One glutamate on a helix of the glycerol operon regulatory protein from Micrococcaceae meets charged, polar and hydrophobic side chains all at once. That protein is our target, and the side chains belong to our binder, a 122-residue nanobody. Every structure here is a computed model, and every effect on binding is predicted from such models, not measured.

Target: MTEPRRSSVQSVERALALIEVVASRGGAATLSELSSVTDLPAATVHRLLRTLITSGYLVQMQDRRYGLSDKLVPIGDAAARRNRL

Starting binder: QVQLVESGGGVVQAGGSLRLSCAASGSIKNIRIMAWYRQAPGNVRRLVAAINLIINYLNYEDSVRGRFTISRDNAENTVSLQMNSLKPEDTAIYYCNVLRLSASFSDDGNSWGQGTQVTVSS

Here is the predicted structure of the unmutated complex.
Amino acid sequence: MTEPRRSSVQSVERALALIEVVASRGGAATLSELSSVTDLPAATVHRLLRTLITSGYLVQMQDRRYGLSDKLVPIGDAAARRNRL
Amino acid sequence: QVQLVESGGGVVQAGGSLRLSCAASGSIKNIRIMAWYRQAPGNVRRLVAAINLIINYLNYEDSVRGRFTISRDNAENTVSLQMNSLKPEDTAIYYCNVLRLSASFSDDGNSWGQGTQVTVSS
């Protein structure tokens, strides 16, 4: 990023942070953990989680945790291939 | 509101080393990324190095990879940039940056330091 942006898209930053928190907890986390770590209201986190699930980046697990989707594997593989040039 | 205090800039000969430091204070809860940017005269400000504090991932501009090391001290909320094997093209004003997660729509979570000059002479 070459300049700070005044119109930073908060929902993007928040969604990325949720993915990162899930990753930092071994690939799964509860709504309560996500709300606590991010200090975002639970309703806000829940709305973001619905979008992340619909977009295929997270999955809701049987034990009410939210997990990383396998979609992230090919994305990470593509990023890794670029760095080996 | 985060206040950032930078230090460690100066003049050094090519091949030398400098260590920049940035202490964060104020509303330091929920910092997601701590970073260093630089701006050479006549150029735009560009990312040099960053730490994602959530996943502990370090990112570096290609031209500094292997020469610069970003690190942080959790006890002091301080991010440092160790700059080794300095080249004249590293001459720039170096800025500390933090990005916080903010619950407020009126706050984009970005905070910037005032900058510290690094000059590398031949």
């Amino acid at each position: 990023m070459t300049e700070p942006r005044r119109s930073s898209v908060q929902s993007v930053e928040r969604a990325l942070a949720l993915i990162e928190v899930v990753a930092s907890r071994g690939g799964a986390a509860t709504l309560s953990e996500l709300s606590s770590v991010t200090d975002l209201p639970a309703a806000t986190v829940h709305r973001l989680l619905r979008t992340l699930i619909t977009s295929g980046y997270l999955v809701q697990m049987q034990d009410r945790r939210y997990g990383l989707s396998d979609k992230l594997v090919p994305i990470g593989d593509a990023a890794a291939r670029r760095n080996r040039l | 509101q985060v206040q950032l205090v930078e230090s460690g800039g100066g003049v050094v000969q090519a091949g030398g080393s400098l260590r920049l430091s940035c202490a964060a204070s104020g509303s330091i809860k929920n910092i997601r990324i701590m970073a260093w940017y630089r701006q050479a005269p006549g150029n735009v400000r560009r990312l040099v190095a960053a730490i994602n504090l959530i996943i502990n991932y370090l990112n570096y501009e290609d031209s500094v990879r292997g020469r610069f090391t970003i690190s942080r001290d959790n006890a002091e909320n301080t991010v440092s940039l160790q700059m080794n094997s300095l080249k004249p093209e590293d001459t720039a004003i170096y800025y500390c940056n933090v990005l916080r997660l903010s619950a407020s729509f009126s706050d984009d979570g970005n905070s910037w330091g005032q900058g510290t000059q690094v000059t590398v002479s031949s």

Numbering runs sequentially along each chain, not by an antibody scheme. The glutamate is target E20. At the start, binder R32 in CDR1 forms salt bridges with it and with target E13. In CDR2, N52 hydrogen-bonds to E20 while I54 and I55 rest against it. CDR3 lies along target Q10 and R14. Each step alters the working design, the best one so far.

Does N30D/S102Y/D108A confer improved recognition of the target?

Prediction: No, recognition worsens. Binder S102 has a backbone hydrogen bond to target R14 beforehand, while N30 and D108 only graze the target. The variant cannot be placed reliably. An aspartate near target D39 may be repelled, or tyrosine may be too bulky, but we cannot separate these effects.

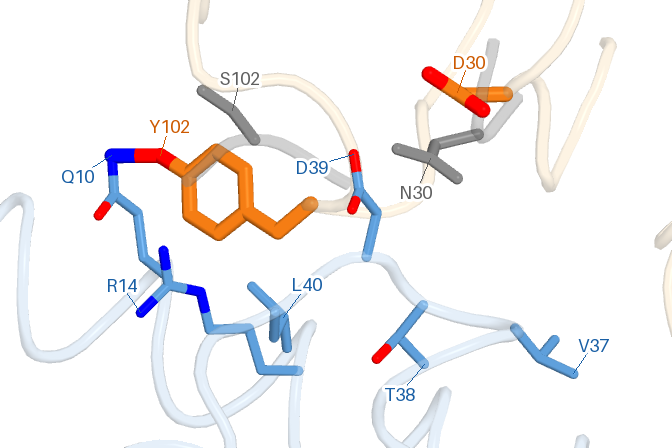
Binder S102Y and N30D near target Q10, R14, T38 and D39, with old side chains gray, new ones orange and target residues blue. Each close-up shows one of several predicted models, with close polar atoms joined by dashes; some don't hold up in repeat predictions, and the text doesn't count them.

Can you tell me whether R32I/I54R/S104L binds better or worse than the working design?

Prediction: Far worse. No trustworthy pose emerges. Isoleucine cannot make R32's salt bridges, and I54R puts a charge where the binder meets hydrophobic target A17 and V21. Either could be costly, as could disturbing S104's backbone hydrogen bond to target Q10. We keep the starting design.

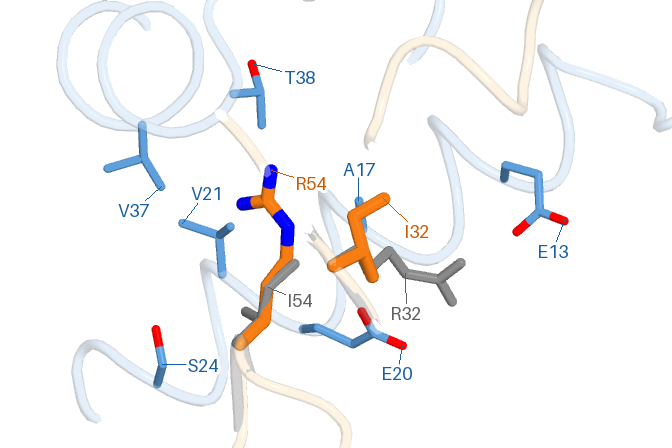
Binder I54R and R32I, laid onto the earlier pose, near target E13, A17, E20 and V21.

If we swap in L99R, does the binder hold onto the target any differently?

Prediction: Yes, it holds on better. In CDR3, L99 only brushes target E13, whereas arginine forms a salt bridge with it. Giving that carboxylate a long, positive partner apparently outweighs losing the bridge between binder K29 and target D39. L99R enters the working design.

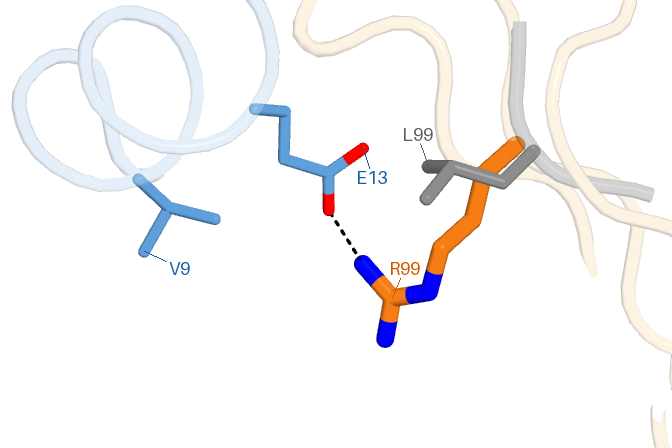
Binder L99R beside target V9 and E13.

Does S102E weaken the interaction between binder and target?

Prediction: No, it is essentially unaffected. This position's backbone hydrogen bond moves from target R14 to Q10. Binder K29 regains its bridge to target D39 and R32 meets target L16, but binder D107 loses its backbone bond to Q10. Gains and losses seem to cancel, and serine stays.

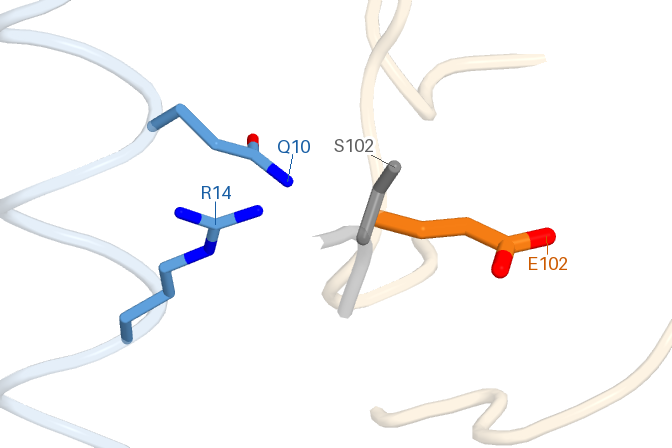
Binder S102E beside target Q10 and R14.

Does L101I reduce the binder's affinity for the target?

Prediction: No, affinity seems to increase. Leucine in this CDR3 position lies against target R14, A17 and T38. Isoleucine keeps A17 and T38 and trades R14 for L40, so branching nearer the backbone may fit this largely hydrophobic patch better. Elsewhere, binder D108 settles against target R6, and binder N30 loses a hydrogen bond to target D39. We carry L101I forward.

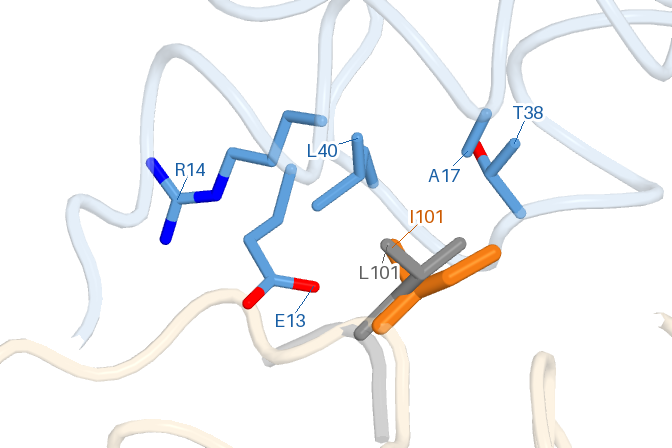
Binder L101I among target R14, A17, T38 and L40.

What would you expect if we applied S102P?

Prediction: Expect roughly unchanged binding. Proline preserves the backbone hydrogen bond to target R14 and lays its ring against target Q10 and E13, while binder K29 and N30 gain contacts with target D39 and T38. In exchange, binder R32 loses its bridge to E13, D107 its bond to Q10, and D108 its contact with target R6. The trade looks even, so the working design stands.

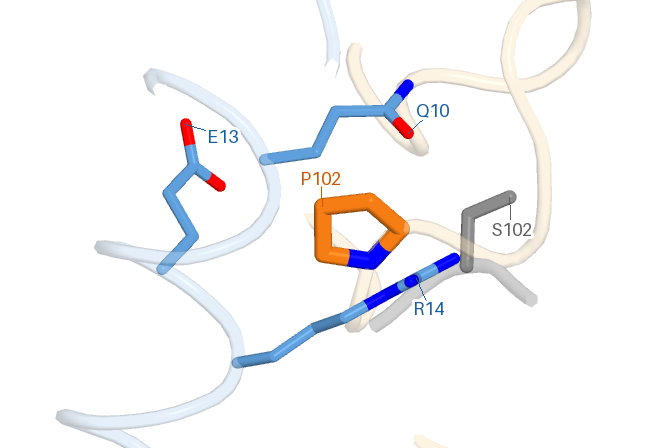
Binder S102P beside target Q10, E13 and R14.

Does I54F improve recognition of the target?

Prediction: No, recognition worsens. Phenylalanine keeps isoleucine's contacts with target A17, E20 and V21 and even reaches V37, though binder D108 leaves target R6. Touching more residues need not mean fitting better, and the flat ring may suit this helix surface poorly. Isoleucine stays.

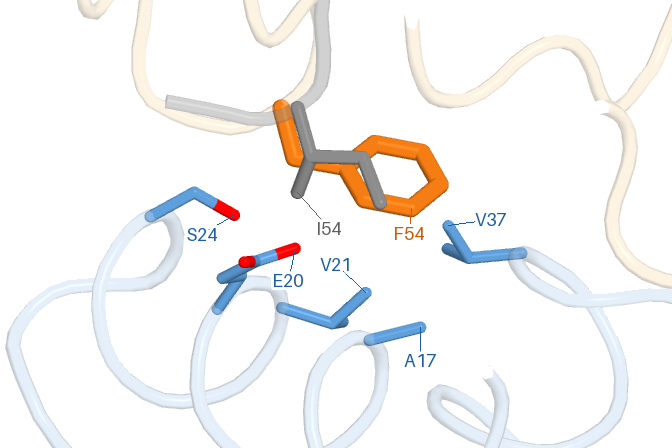
Binder I54F among target A17, E20, V21 and V37.

Does K29N/N52R/A103Y leave binding better or worse than in the working design?

Prediction: Far worse. Beforehand, binder K29 and A103 lie lightly against the target loop around D39, and N52 hydrogen-bonds to target E20. The variant has no dependable pose and is dropped. Arginine might overshoot E20, or tyrosine might crowd the loop, but neither is tested alone.

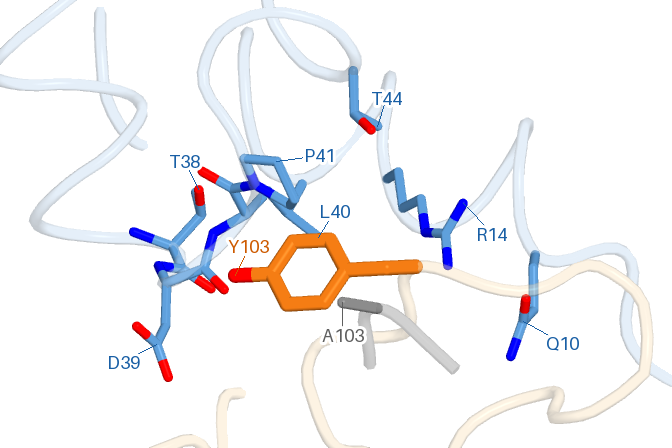
Binder A103Y, laid onto the earlier pose, near target R14, D39, L40 and P41.

If we swap in I54L, does the binder hold on any differently?

Prediction: Yes, its hold loosens. Leucine meets the same target residues as isoleucine, A17, E20 and V21, so the contacts do not explain the loss. Since the two are isomers, we may suspect that shape matters here beyond hydrophobicity. We keep I54.

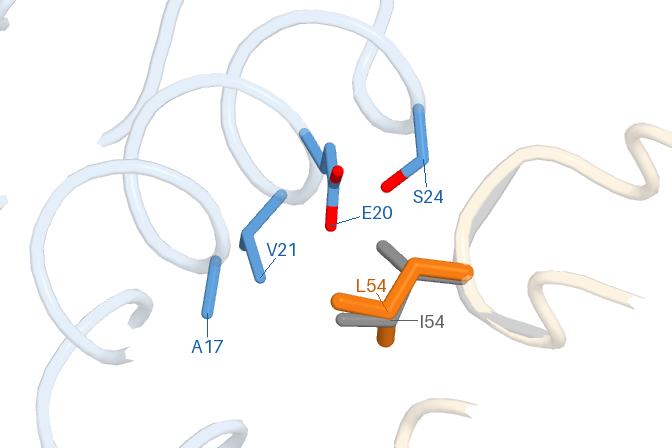
Binder I54L beside target A17, E20, V21 and S24.

Does L53V/S102P/F105P weaken the interaction?

Prediction: No, the interaction tightens. Binder P102 again rests on target Q10 and E13 and keeps the backbone bond to R14. Position 53 makes no lasting contact before or after, and position 105 only skims target R6, now Q10 as well. Binder N30 gains a hydrogen bond to the backbone of target T38, while binder R32, I54 and D107 lose their links to target E13, A17 and Q10, respectively.

Prolines may stiffen CDR3 in a useful shape, and valine may adjust CDR2. S102P alone made little difference, however, and no single substitution can take the credit. All three join the working design.

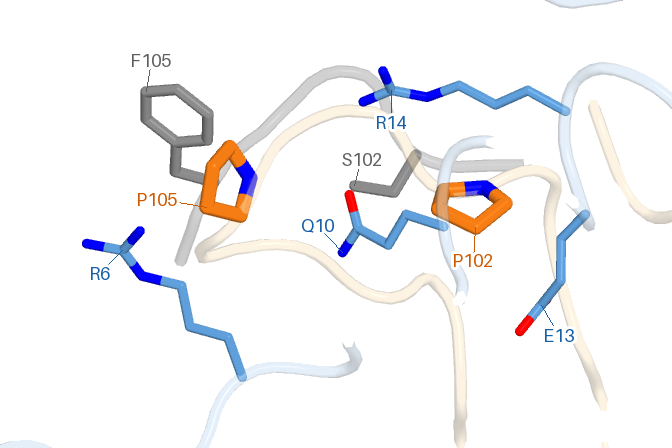
Binder S102P and F105P near target R6, Q10, E13 and R14.

Does I54V reduce affinity for the target?

Prediction: Yes, affinity seems to fall sharply. Binder I54 sits against target E20 and V21, and with valine the binder can no longer be positioned with confidence. Valine keeps the early branch but is one carbon shorter, which suggests that reach matters along with shape. It is set aside.

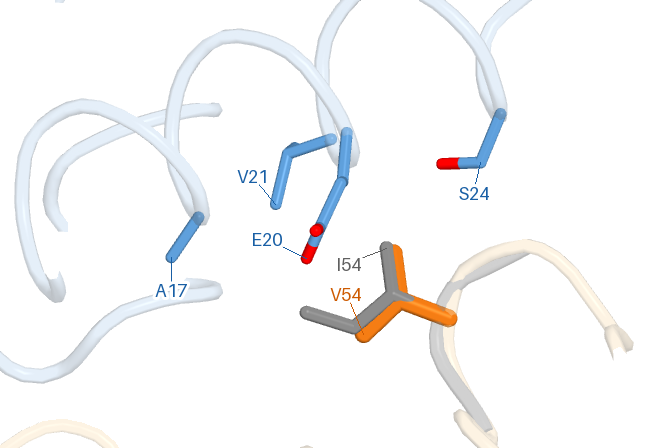
Binder I54V, laid onto the earlier pose, near target A17, E20 and V21.

What would you expect from K29P/N52H/S104T?

Prediction: Expect much weaker binding, most likely. In the working design, K29 grazes target S36 and D39, N52 bonds to target E20, and S104 has a backbone bond to target Q10. The variant yields no reliable pose and is not kept. Histidine may spoil the geometry at E20, or proline may bend CDR1, but the cause remains open.

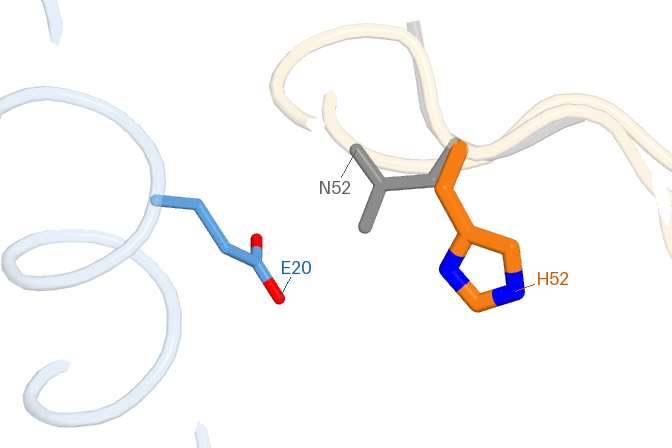
Binder N52H, laid onto the earlier pose, beside target E20.

Does I54L/P102R/D107Q confer better recognition?

Prediction: No, recognition worsens greatly. Binder R102 retains proline's contact with target Q10 and its backbone bond to R14, and adds a salt bridge to E13, contact with R6 and a hydrogen bond to the S8 backbone. Binder L54 keeps isoleucine's partners, position 107 shifts its faint contact from target Q10 to R6, and N30 loses its bond to target T38.

These contacts hardly explain so large a drop. I54L was already unfavorable alone, and giving up proline's rigidity may add to the cost. The working design stands.

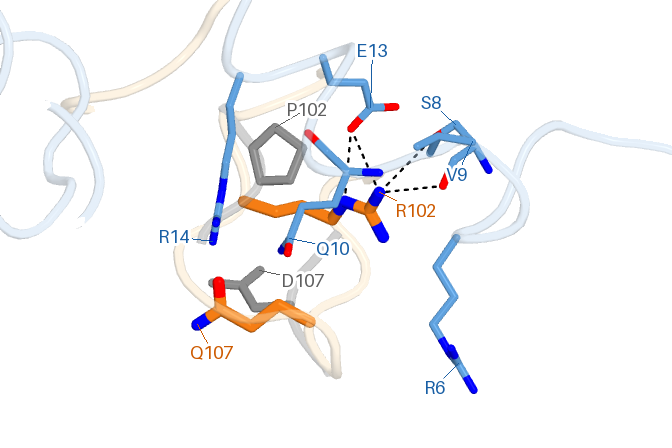
Binder P102R and D107Q near target R6, S8, Q10, E13 and R14.

Can you tell me whether R32M makes binding better or worse?

Prediction: Worse. Arginine lies against target A17 and forms a salt bridge with E20. Methionine is long but uncharged, and scarcely reaches A17. Binder I54 regains contact with A17, apparently too little to repay the lost charge pair. We keep R32.

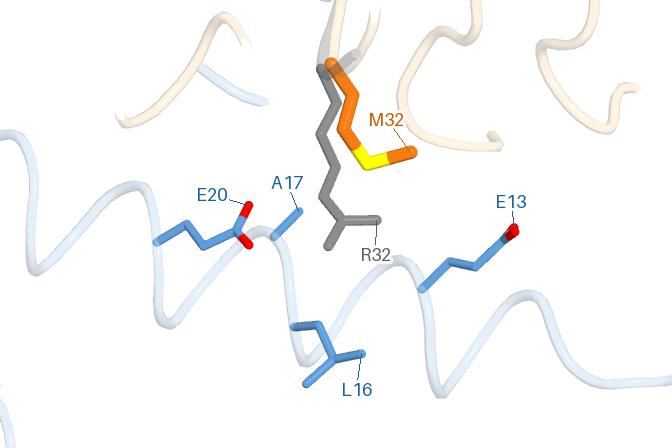
Binder R32M among target E13, L16, A17 and E20.

If we swap in N56G/Y57H/P105F, does the hold change?

Prediction: Not really; it is about the same. Binder positions 56 and 57 have no persistent target contact in either form, and either residue at 105 just skims target R6 and Q10. This suggests that proline at 105 is not essential, although its reversal comes with other substitutions. None is carried forward.

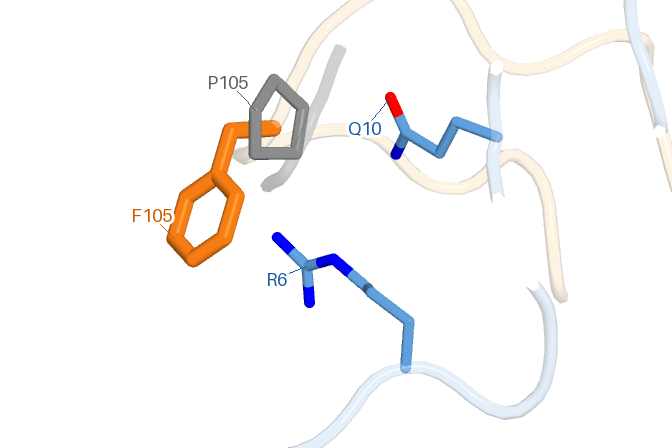
Binder P105F beside target R6 and Q10.

Does N52K weaken the interaction with the target?

Prediction: Yes, it weakens it greatly. Asparagine hydrogen-bonds to target E20, but lysine, despite its complementary charge, finds no stable contact. Binder N30 also loses its bond to target T38, and the return of R32 to target E13 and I54 to target A17 does not compensate. The position probably needs a short, precisely placed hydrogen-bond donor. N52 stays.

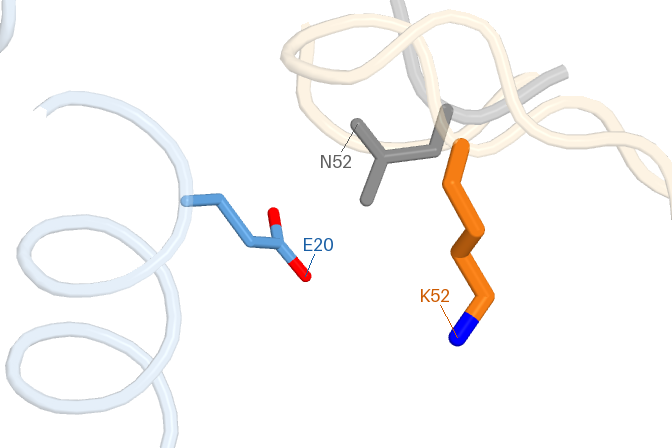
Binder N52K beside target E20.

The best design overall therefore carries L53V/L99R/L101I/S102P/F105P. It is predicted to bind far better than the start, with moderate confidence in the modelled interface.

Final binder: QVQLVESGGGVVQAGGSLRLSCAASGSIKNIRIMAWYRQAPGNVRRLVAAINVIINYLNYEDSVRGRFTISRDNAENTVSLQMNSLKPEDTAIYYCNVRRIPASPSDDGNSWGQGTQVTVSS

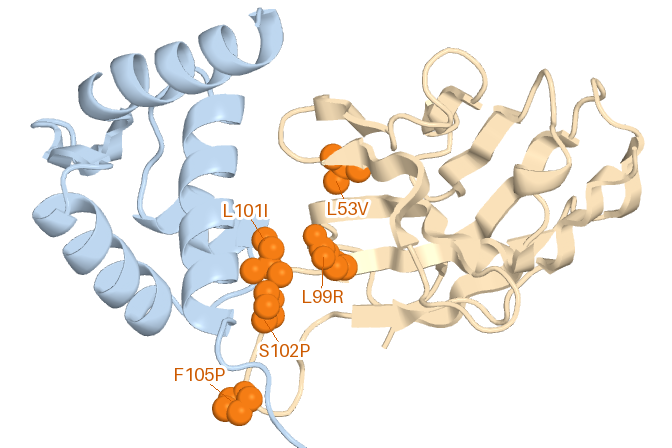
The whole final complex, with the target pale blue, the binder pale orange and side chains that differ from the start as orange spheres.

So what does this target want from a binder? Around target E20, the predictions favor arginine at binder position 32 for a salt bridge, asparagine at 52 for a hydrogen bond, and isoleucine at 54 for a close fit against the helix. Binder I55 also touches E20 but is never varied.

In CDR3, they favor isoleucine at 101, against target A17 and T38, and arginine at 99, although its initial bridge to target E13 is not among the final model's main contacts. Binder positions 102 to 104 make backbone hydrogen bonds to target R14 and Q10, so loop shape probably matters there. Proline at 102 brings a gain only in company with L53V and F105P. At the edge of the site, binder N30 bonds to the backbone of target T38, while positions 56, 57 and 105 appear tolerant.

The predictions argue against removing the charge at binder position 32, against phenylalanine, leucine or valine at 54, and against larger side chains at 52, where lysine is the one tested alone. They favor a charged or hydrophobic side chain only where its length and shape also seem to fit.